Engineer: The target is a PH domain-containing protein from Gammaproteobacteria, possibly a single domain of it: MKLRWSDRSTDDLAEIYWYIARNNPQNAKQWVDKLRKRARDAAHSALIGRIVPELGQADIREVFVEHYRIVYRVEDDGISVLTVFEGHRVLKL

The starting binder is a nanobody, numbered sequentially along its chain: QVQLVESGGGLVQPGGSLRLSCAASGFTFSKHYMTWVRQAPGKGPEWIAVILPRGSTLRTDSTKGRFTISRDNAKNTLYLQMTSLKPEDTALYYCAKLDFSEGELYIDYRGPGTQVTVSS

Co-folded model of the target and the binder:
């Protein structure tokens, strides 16, 4: 099962890391690892994530870690993470 | 071989401005996160700002918006524009190439730095 991170989703993780790490670098790493682990779990069962309601496309799904949304595309051999962001923000692909 | 060479430091009066440059070679500059870090005597390193490959920036609160990081990917050059300089900004300033892997952002290589001294 392959897990791929788009350039945008990698930048999203780095931004999440940066804003947490200013006060607590260990917590920042733990949060990013939690997001990465959730994405790995989704790669093993890609249809467990719900269809992203903003898009309604069966191959674009999301899973959550608390208020963070992990949006991914279902592929034949795994997933590609498209973006990671806080759920109060507007989804832009 | 990775090389980072800073320039533009010097002595400046309080309230003054400086623009630091960092010439980069030996890697694909446009694909890497870059940062400026400063270190004052007797203090630990302080990250000032990070710039992402596509130009988005992340700053610290400590400079209160007085410092702006930028990059010119065509020239493989990183910049730090410093304004309203204060004596507490006196430090060795160096640029660094960052990697983001294994859930954390870390310095992969850094330059020797350029000294900024803010004094009357």
């Amino acid at each position: 099962m392959k897990l791929r991170w788009s350039d945008r989703s990698t930048d999203d993780l780095a931004e999440i890391y940066w804003y947490i790490a200013r006060n607590n670098p260990q917590n920042a790493k733990q949060w990013v690892d939690k997001l990465r682990k959730r994405a790995r779990d989704a790669a093993h069962s890609a249809l467990i994530g719900r269809i992203v309601p903003e898009l309604g496309q069966a191959d674009i799904r999301e899973v959550f870690v608390e208020h963070y949304r992990i949006v991914y595309r279902v592929e034949d051999d795994g997933i590609s993470v498209l973006t990671v962001f806080e759920g109060h923000r507007v989804l832009k692909l | 071989q990775v090389q980072l060479v800073e320039s533009g430091g010097g002595l400046v009066q309080p309230g003054g401005s400086l623009r630091l440059s960092c010439a980069a070679s030996g890697f694909t500059f446009s694909k890497h996160y870059m940062t400026w870090v400063r270190q004052a005597p007797g203090k630990g390193p302080e990250w000032i700002a990070v710039i992402l490959p596509r130009g988005s920036t992340l700053r610290t609160d400590s400079t209160k918006g007085r410092f702006t990081i930028s990059r010119d990917n065509a020239k493989n050059t990183l910049y730090l524009q410093m304004t309203s300089l204060k004596p507490e900004d006196t430090a060795l300033y160096y640029c660094a190439k960052l990697d983001f892997s294994e859930g954390e952002l870390y310095i992969d290589y850094r330059g020797p730095g350029t000294q900024v001294t803010v004094s009357s």

Analyst: All structures and outcomes here are computed predictions, with no experimental check.

Engineer: The binder's Y33, in CDR1, hydrogen-bonds to target D11 and rests against A14. Is Y33H harmful or helpful to the complex?

Analyst: Harmful, by prediction, so Y33 stays. The variant cannot be placed reliably on the target, which leaves no contacts to interpret. The shorter histidine may fail to stand in for tyrosine beside D11 and A14.

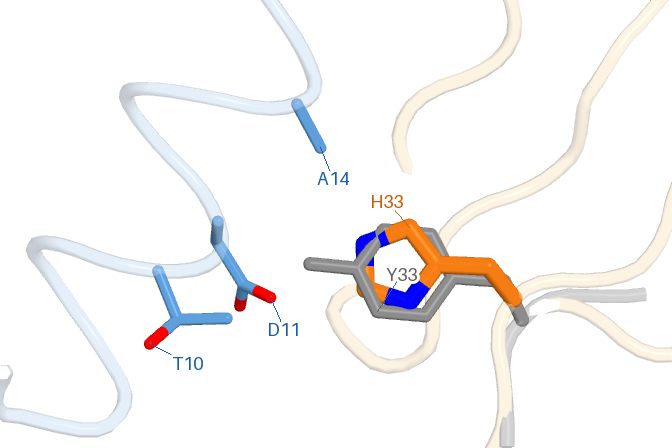
Y33H is shown with target T10, D11 and A14, with the old side chain gray, the new one orange and target residues blue. Dashes in these pictures mark polar contacts in a single prediction; the text follows the consensus of the predictions, so the two can differ.

Engineer: In CDR3, F100 lies against target L13, A14 and Y17. Could F100I weaken the interaction?

Analyst: Yes, it is predicted to weaken it greatly. No dependable binding arrangement emerges. A short, branched side chain probably covers this hydrophobic patch of helix less well than the ring.

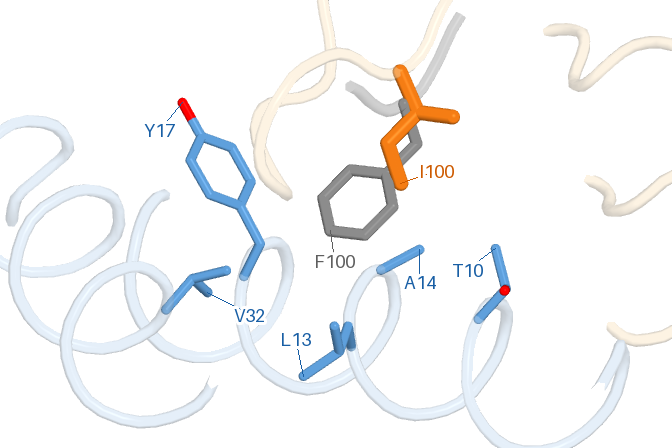
F100I is shown with target T10, L13, A14, Y17 and V32.

Engineer: E104, also in CDR3, touches target Y17. Will E104R let the binder engage more strongly?

Analyst: No, it is expected to engage about as strongly, so the baseline stands. Arginine still touches Y17, which suggests that the sign of the charge matters little here.

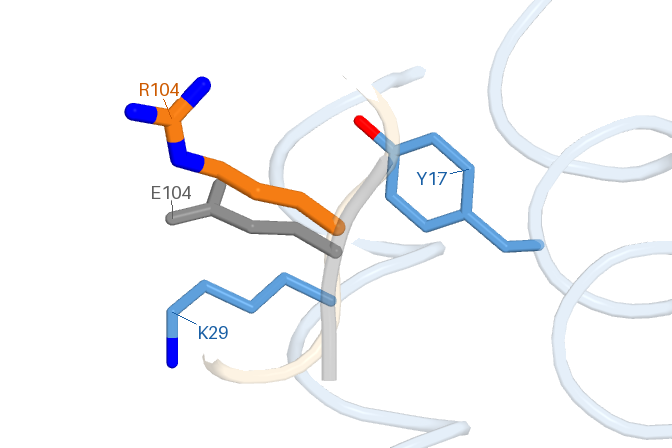
E104R is shown beside target Y17 and K29.

Engineer: Back at binder F100, against target L13, A14 and Y17, should the F100L variant bind worse than the baseline?

Analyst: Yes, far worse in the prediction, and its position on the target is uncertain. Leucine is hydrophobic too, so the starting interface seems to depend on the ring's size or shape.

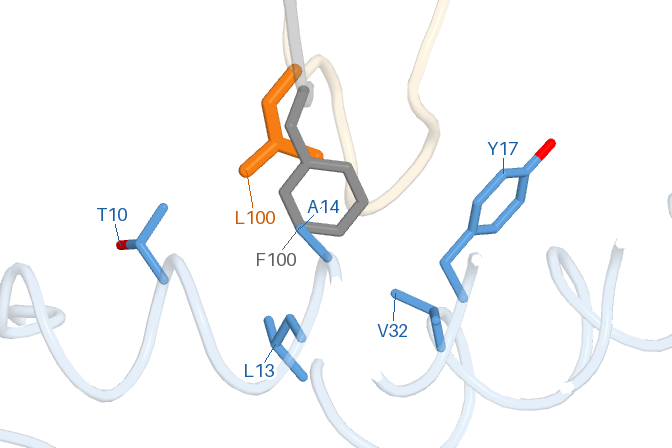
F100L is shown among target T10, L13, A14, Y17 and V32.

Engineer: The backbone of E102, in CDR3, hydrogen-bonds to target K29. Does E102G harm or help the complex?

Analyst: It is predicted to help, and it enters the baseline. Glycine keeps that bond. Elsewhere, the backbones of binder R59 and S101 gain hydrogen bonds to target W18 and R36 respectively, and binder F100 reaches target V32. Glycine's backbone freedom may let the loop settle more closely.

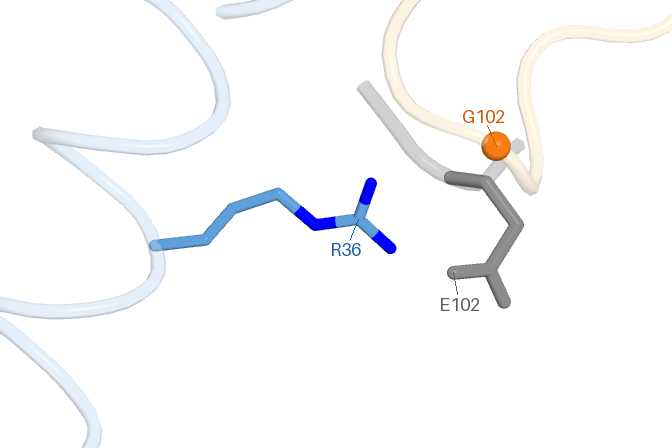
E102G is shown with target R36.

Engineer: Binder Y33 still bonds to target D11 and touches A14. Could Y33W weaken the interaction?

Analyst: Yes, weaker binding is expected, so it is dropped. Tryptophan keeps a hydrogen bond to D11 and lies against D11, A14 and E15, but the new backbone bonds from binder R59 and S101 disappear. Its bulk may shift the binder, buying local contact at a cost elsewhere.

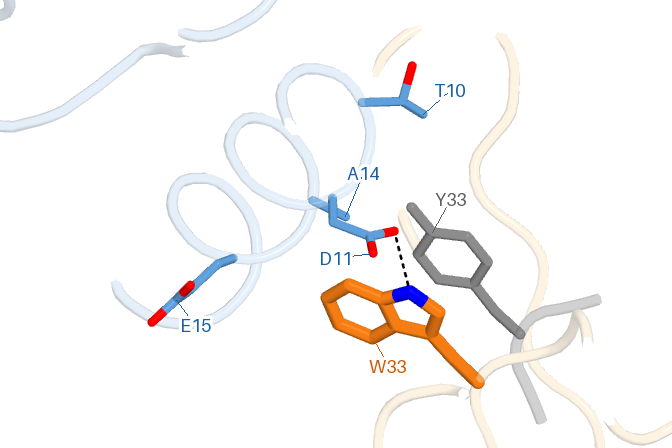
Y33W is shown with target T10, D11, A14 and E15.

Engineer: S56, in CDR2, has no consistent contact with the target. Will S56R make the binder engage more strongly?

Analyst: Yes, more strongly as modelled, and it is carried forward. Arginine forms salt bridges with target D12 and E15 and leans on D11. Reaching this acidic patch apparently outweighs both its closeness to the positive target R8 and a lost contact between binder L58 and target Y19.

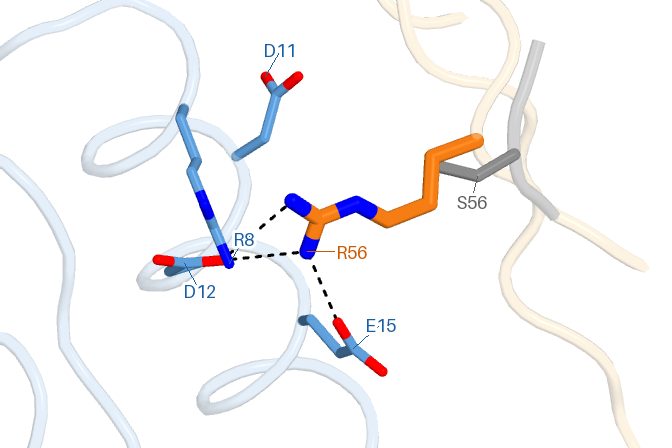
S56R is shown near target R8, D11, D12 and E15.

Engineer: One variant combines Y33L, P53I and E104I. Beforehand, Y33 contacts target D11 and A14, P53 in CDR2 only grazes D11, and E104 touches target Y17 and K29. Should it bind worse than the baseline?

Analyst: No, it is predicted to bind better, and all three edits are kept. L33 only brushes target T10, D11 and A14, and I104 retains the glutamate's partners. I53 fits against target D7, T10 and D11, with a backbone hydrogen bond to D11.

Binder K31 gains contact and a salt bridge with target D7. Binder R56 withdraws from target R8, D11 and D12, while binder R54 now sits near the like-charged R8. Replacing proline frees a backbone NH for hydrogen bonding, a plausible contribution, but this variant cannot assign credit to any one edit.

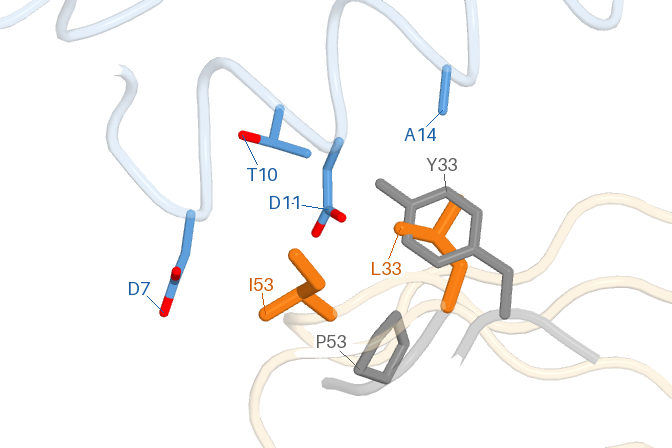
Y33L and P53I are shown with target D7, T10, D11 and A14.

Engineer: Binder F100 now touches target L13, A14, Y17 and V32, and its backbone bonds to R36. On this baseline, is F100L harmful or helpful?

Analyst: Neither; the prediction is roughly neutral, and F100 stays. Leucine keeps those contacts except V32. Binder S101 loses its backbone bond to R36, while binder G102 makes one to target K29. The same edit is very costly in the starting design, so the improved interface may rely less on the ring.

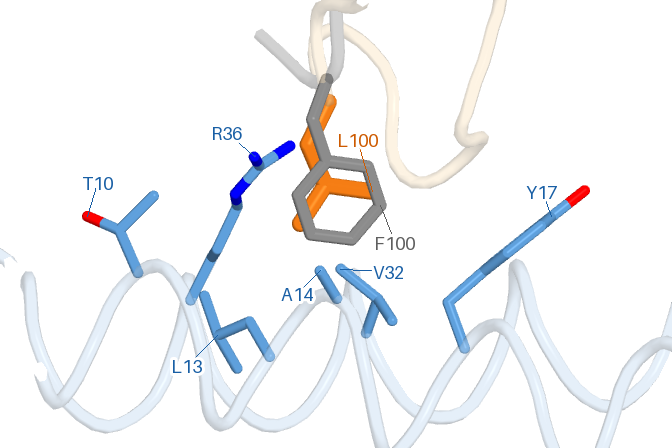
F100L is shown with target T10, L13, A14, Y17, V32 and R36.

Engineer: R59, in CDR2, makes only glancing contact with target W18 here. Could R59K weaken the interaction?

Analyst: Unlikely; predicted binding stays similar, and the baseline is unchanged. Lysine also just skims W18, as seems reasonable for a conservative swap at a marginal contact.

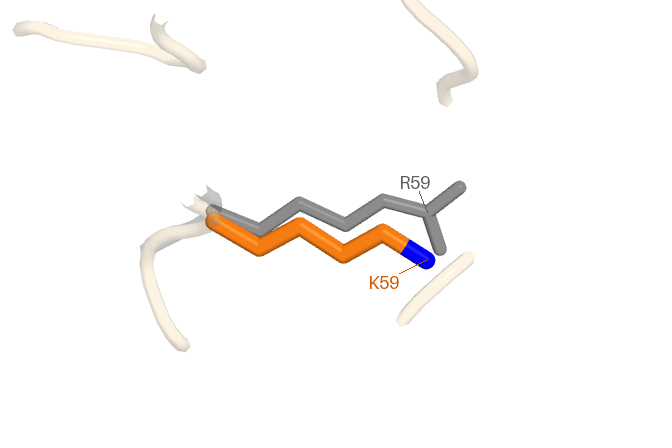
R59K is shown with no target residue close enough to draw.

Engineer: Binder I53 lies on target D7, T10 and D11, binder R56 pairs with target E15, and binder I104 touches target Y17 and K29. Will I53H, R56D and I104W together strengthen engagement?

Analyst: No, it is computed to be much weaker, and none is kept. H53 preserves its contacts and adds a hydrogen bond to D11, but D56 has no lasting partner and W104 retains only Y17. Binder K31 and R54 lose target D7.

There are gains too: binder R54 forms a salt bridge with target D11, binder R59 a backbone bond to target W18, and binder F100 a contact with target T10. An acid at position 56 probably suits the acidic helix poorly, though its effect is not isolated.

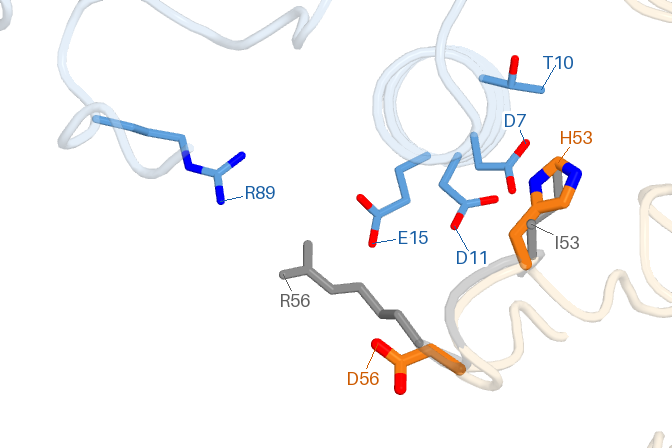
I53H and R56D are shown with target D7, T10, D11, E15 and R89.

Engineer: R54, in CDR2, touches target D7 and the like-charged R8, and its backbone bonds to D11. Should R54Y bind worse than the baseline?

Analyst: Yes, worse by prediction. Tyrosine keeps D7 and the backbone bond and removes the charge conflict, but it no longer touches R8. Perhaps the rigid ring fits this spot poorly.

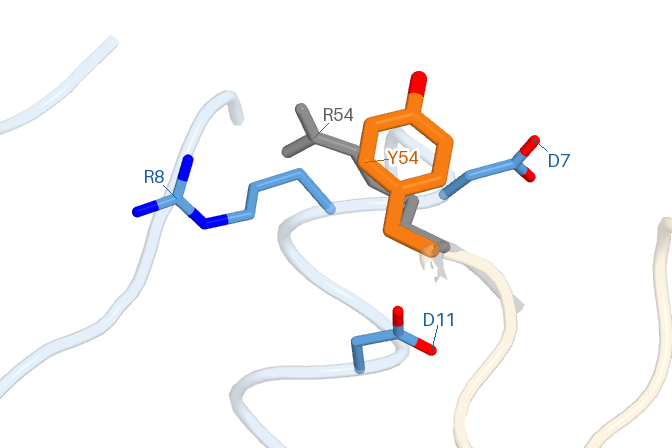
R54Y is shown beside target D7, R8 and D11.

Engineer: Binder I53 covers target D7, T10 and D11. Is trimming it with I53V harmful or helpful?

Analyst: Harmful, as modelled. Valine keeps the backbone bond to D11 but rests only against D7. Although binder R56 gains contact with target E15, isoleucine's extra carbon appears to provide useful reach across the helix.

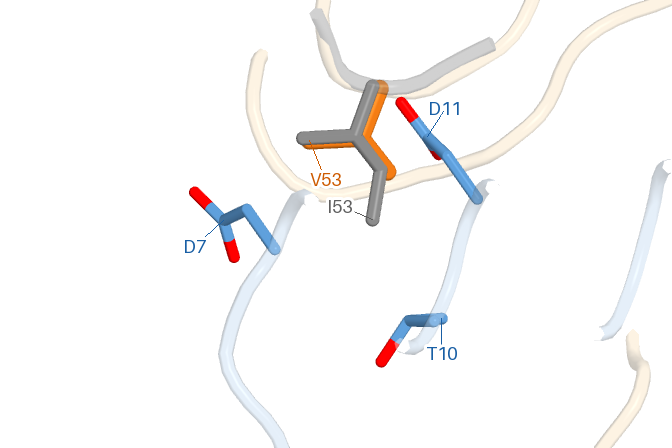
I53V is shown with target D7, T10 and D11.

Engineer: In CDR2, V50 touches target W18 and L52 touches target D11, while CDR3's F100 covers target L13, A14, Y17 and V32. Could V50I, L52W and F100L together weaken the interaction?

Analyst: Yes, the predicted loss is large, so the baseline holds. I50 still meets W18, and W52 touches D11 and E15 while hydrogen-bonding to the D11 backbone. L100 gives up A14 and V32, though binder L33 picks up A14. Binder L58 loses target E15, and binder T60 loses W18.

Since F100L alone is about neutral on this baseline, the cost likely comes from the CDR2 edits or from the combination, perhaps through crowding.

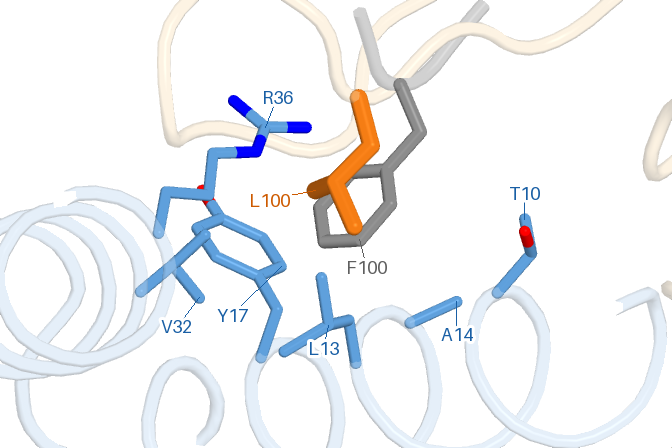
F100L is shown with target T10, L13, A14, Y17, V32 and R36.

Engineer: Binder R54 still sits against target D7 and R8. Will R54L let the binder engage more strongly?

Analyst: Yes, stronger binding is predicted, and this becomes the baseline. Leucine touches both residues and keeps the backbone bond to D11, with no positive charge beside R8. Tyrosine also removes that charge yet fares worse, so the benefit probably requires keeping a close fit as well.

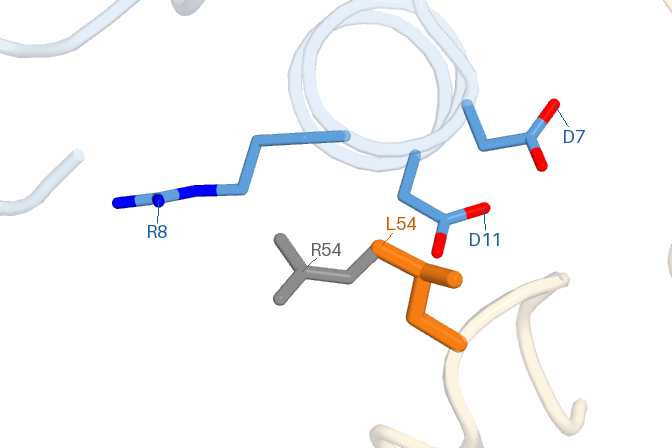
R54L is shown beside target D7, R8 and D11.

Engineer: With binder I53 against target D7, T10 and D11, should the I53N variant bind worse than the baseline?

Analyst: Yes, it is expected to bind worse. Asparagine keeps the backbone bond and adds a side-chain hydrogen bond to D11, but it loses D7 and T10, and binder K31 no longer nestles against D7. As with valine, coverage of the helix seems to matter, and an added polar bond does not make up for it.

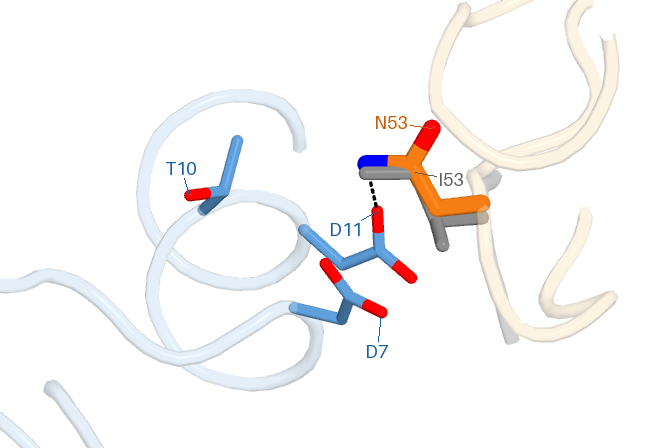
I53N is shown with target D7, T10 and D11.

Engineer: L105, in CDR3, rests on target Y17. Is L105M harmful or helpful?

Analyst: Neither; it is computed to be roughly neutral, so leucine stays. Methionine touches target A14, Y17 and W18 and makes a backbone hydrogen bond to Y17. The contacts do not explain why this brings no gain.

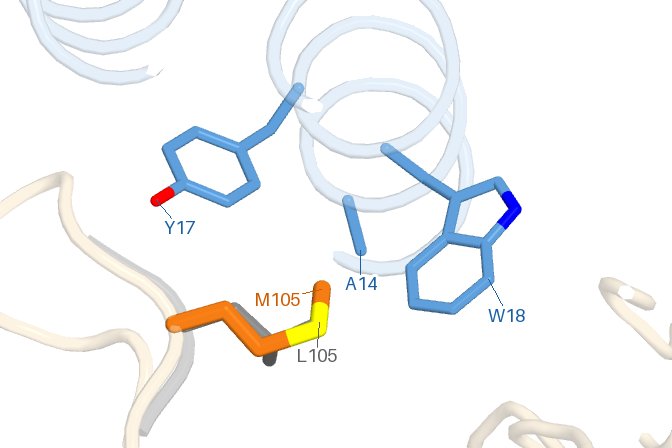
L105M is shown with target A14, Y17 and W18.

Engineer: Which design is best overall?

Analyst: The one carrying Y33L, P53I, R54L, S56R, E102G and E104I. It is predicted to bind far better than the start, with a confidently modelled interface. Its sequence is: QVQLVESGGGLVQPGGSLRLSCAASGFTFSKHLMTWVRQAPGKGPEWIAVILILGRTLRTDSTKGRFTISRDNAKNTLYLQMTSLKPEDTALYYCAKLDFSGGILYIDYRGPGTQVTVSS

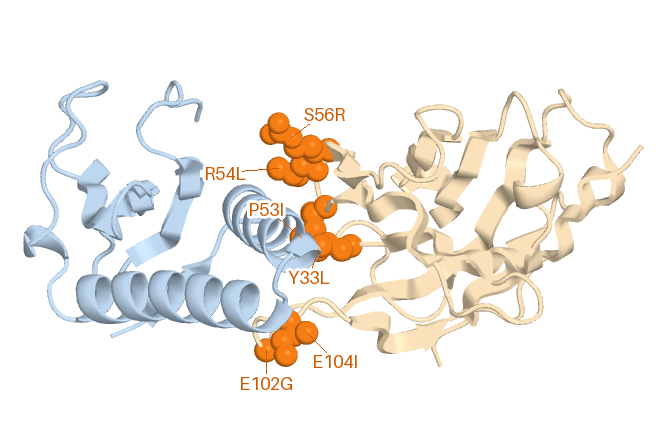
The whole final complex is shown with the target pale blue, the binder pale orange and side chains that differ from the start as orange spheres.

Engineer: What does this target want from a binder?

Analyst: The predictions favor hydrophobic side chains fitted along the target helix, with complementary charges around them. Binder L52, I53 and L54 cover target D7, R8, T10 and D11, and the backbone at 53 and 54 bonds to D11. Binder W47, V50, L58 and T60 surround target W18. Salt bridges join binder K31, R56 and D61 to target D7, E15 and R22 respectively.

In CDR3, they favor phenylalanine at 100 against target L13, A14, Y17 and V32, although leucine is tolerated in an improved interface. They also favor glycine at 102, with the backbone at 100 and 101 bonding to target R36. Positions 59, 104 and 105 each accept a swap with little change.

They argue against histidine or tryptophan at 33, isoleucine at 100, a smaller or polar residue at 53, and arginine or tyrosine in place of leucine at 54. An acid at 56 and added bulk at 50 and 52 are suspect, but only on evidence from combined edits. Extra contacts at an edited position are no guarantee of a predicted gain, especially when others are lost in exchange.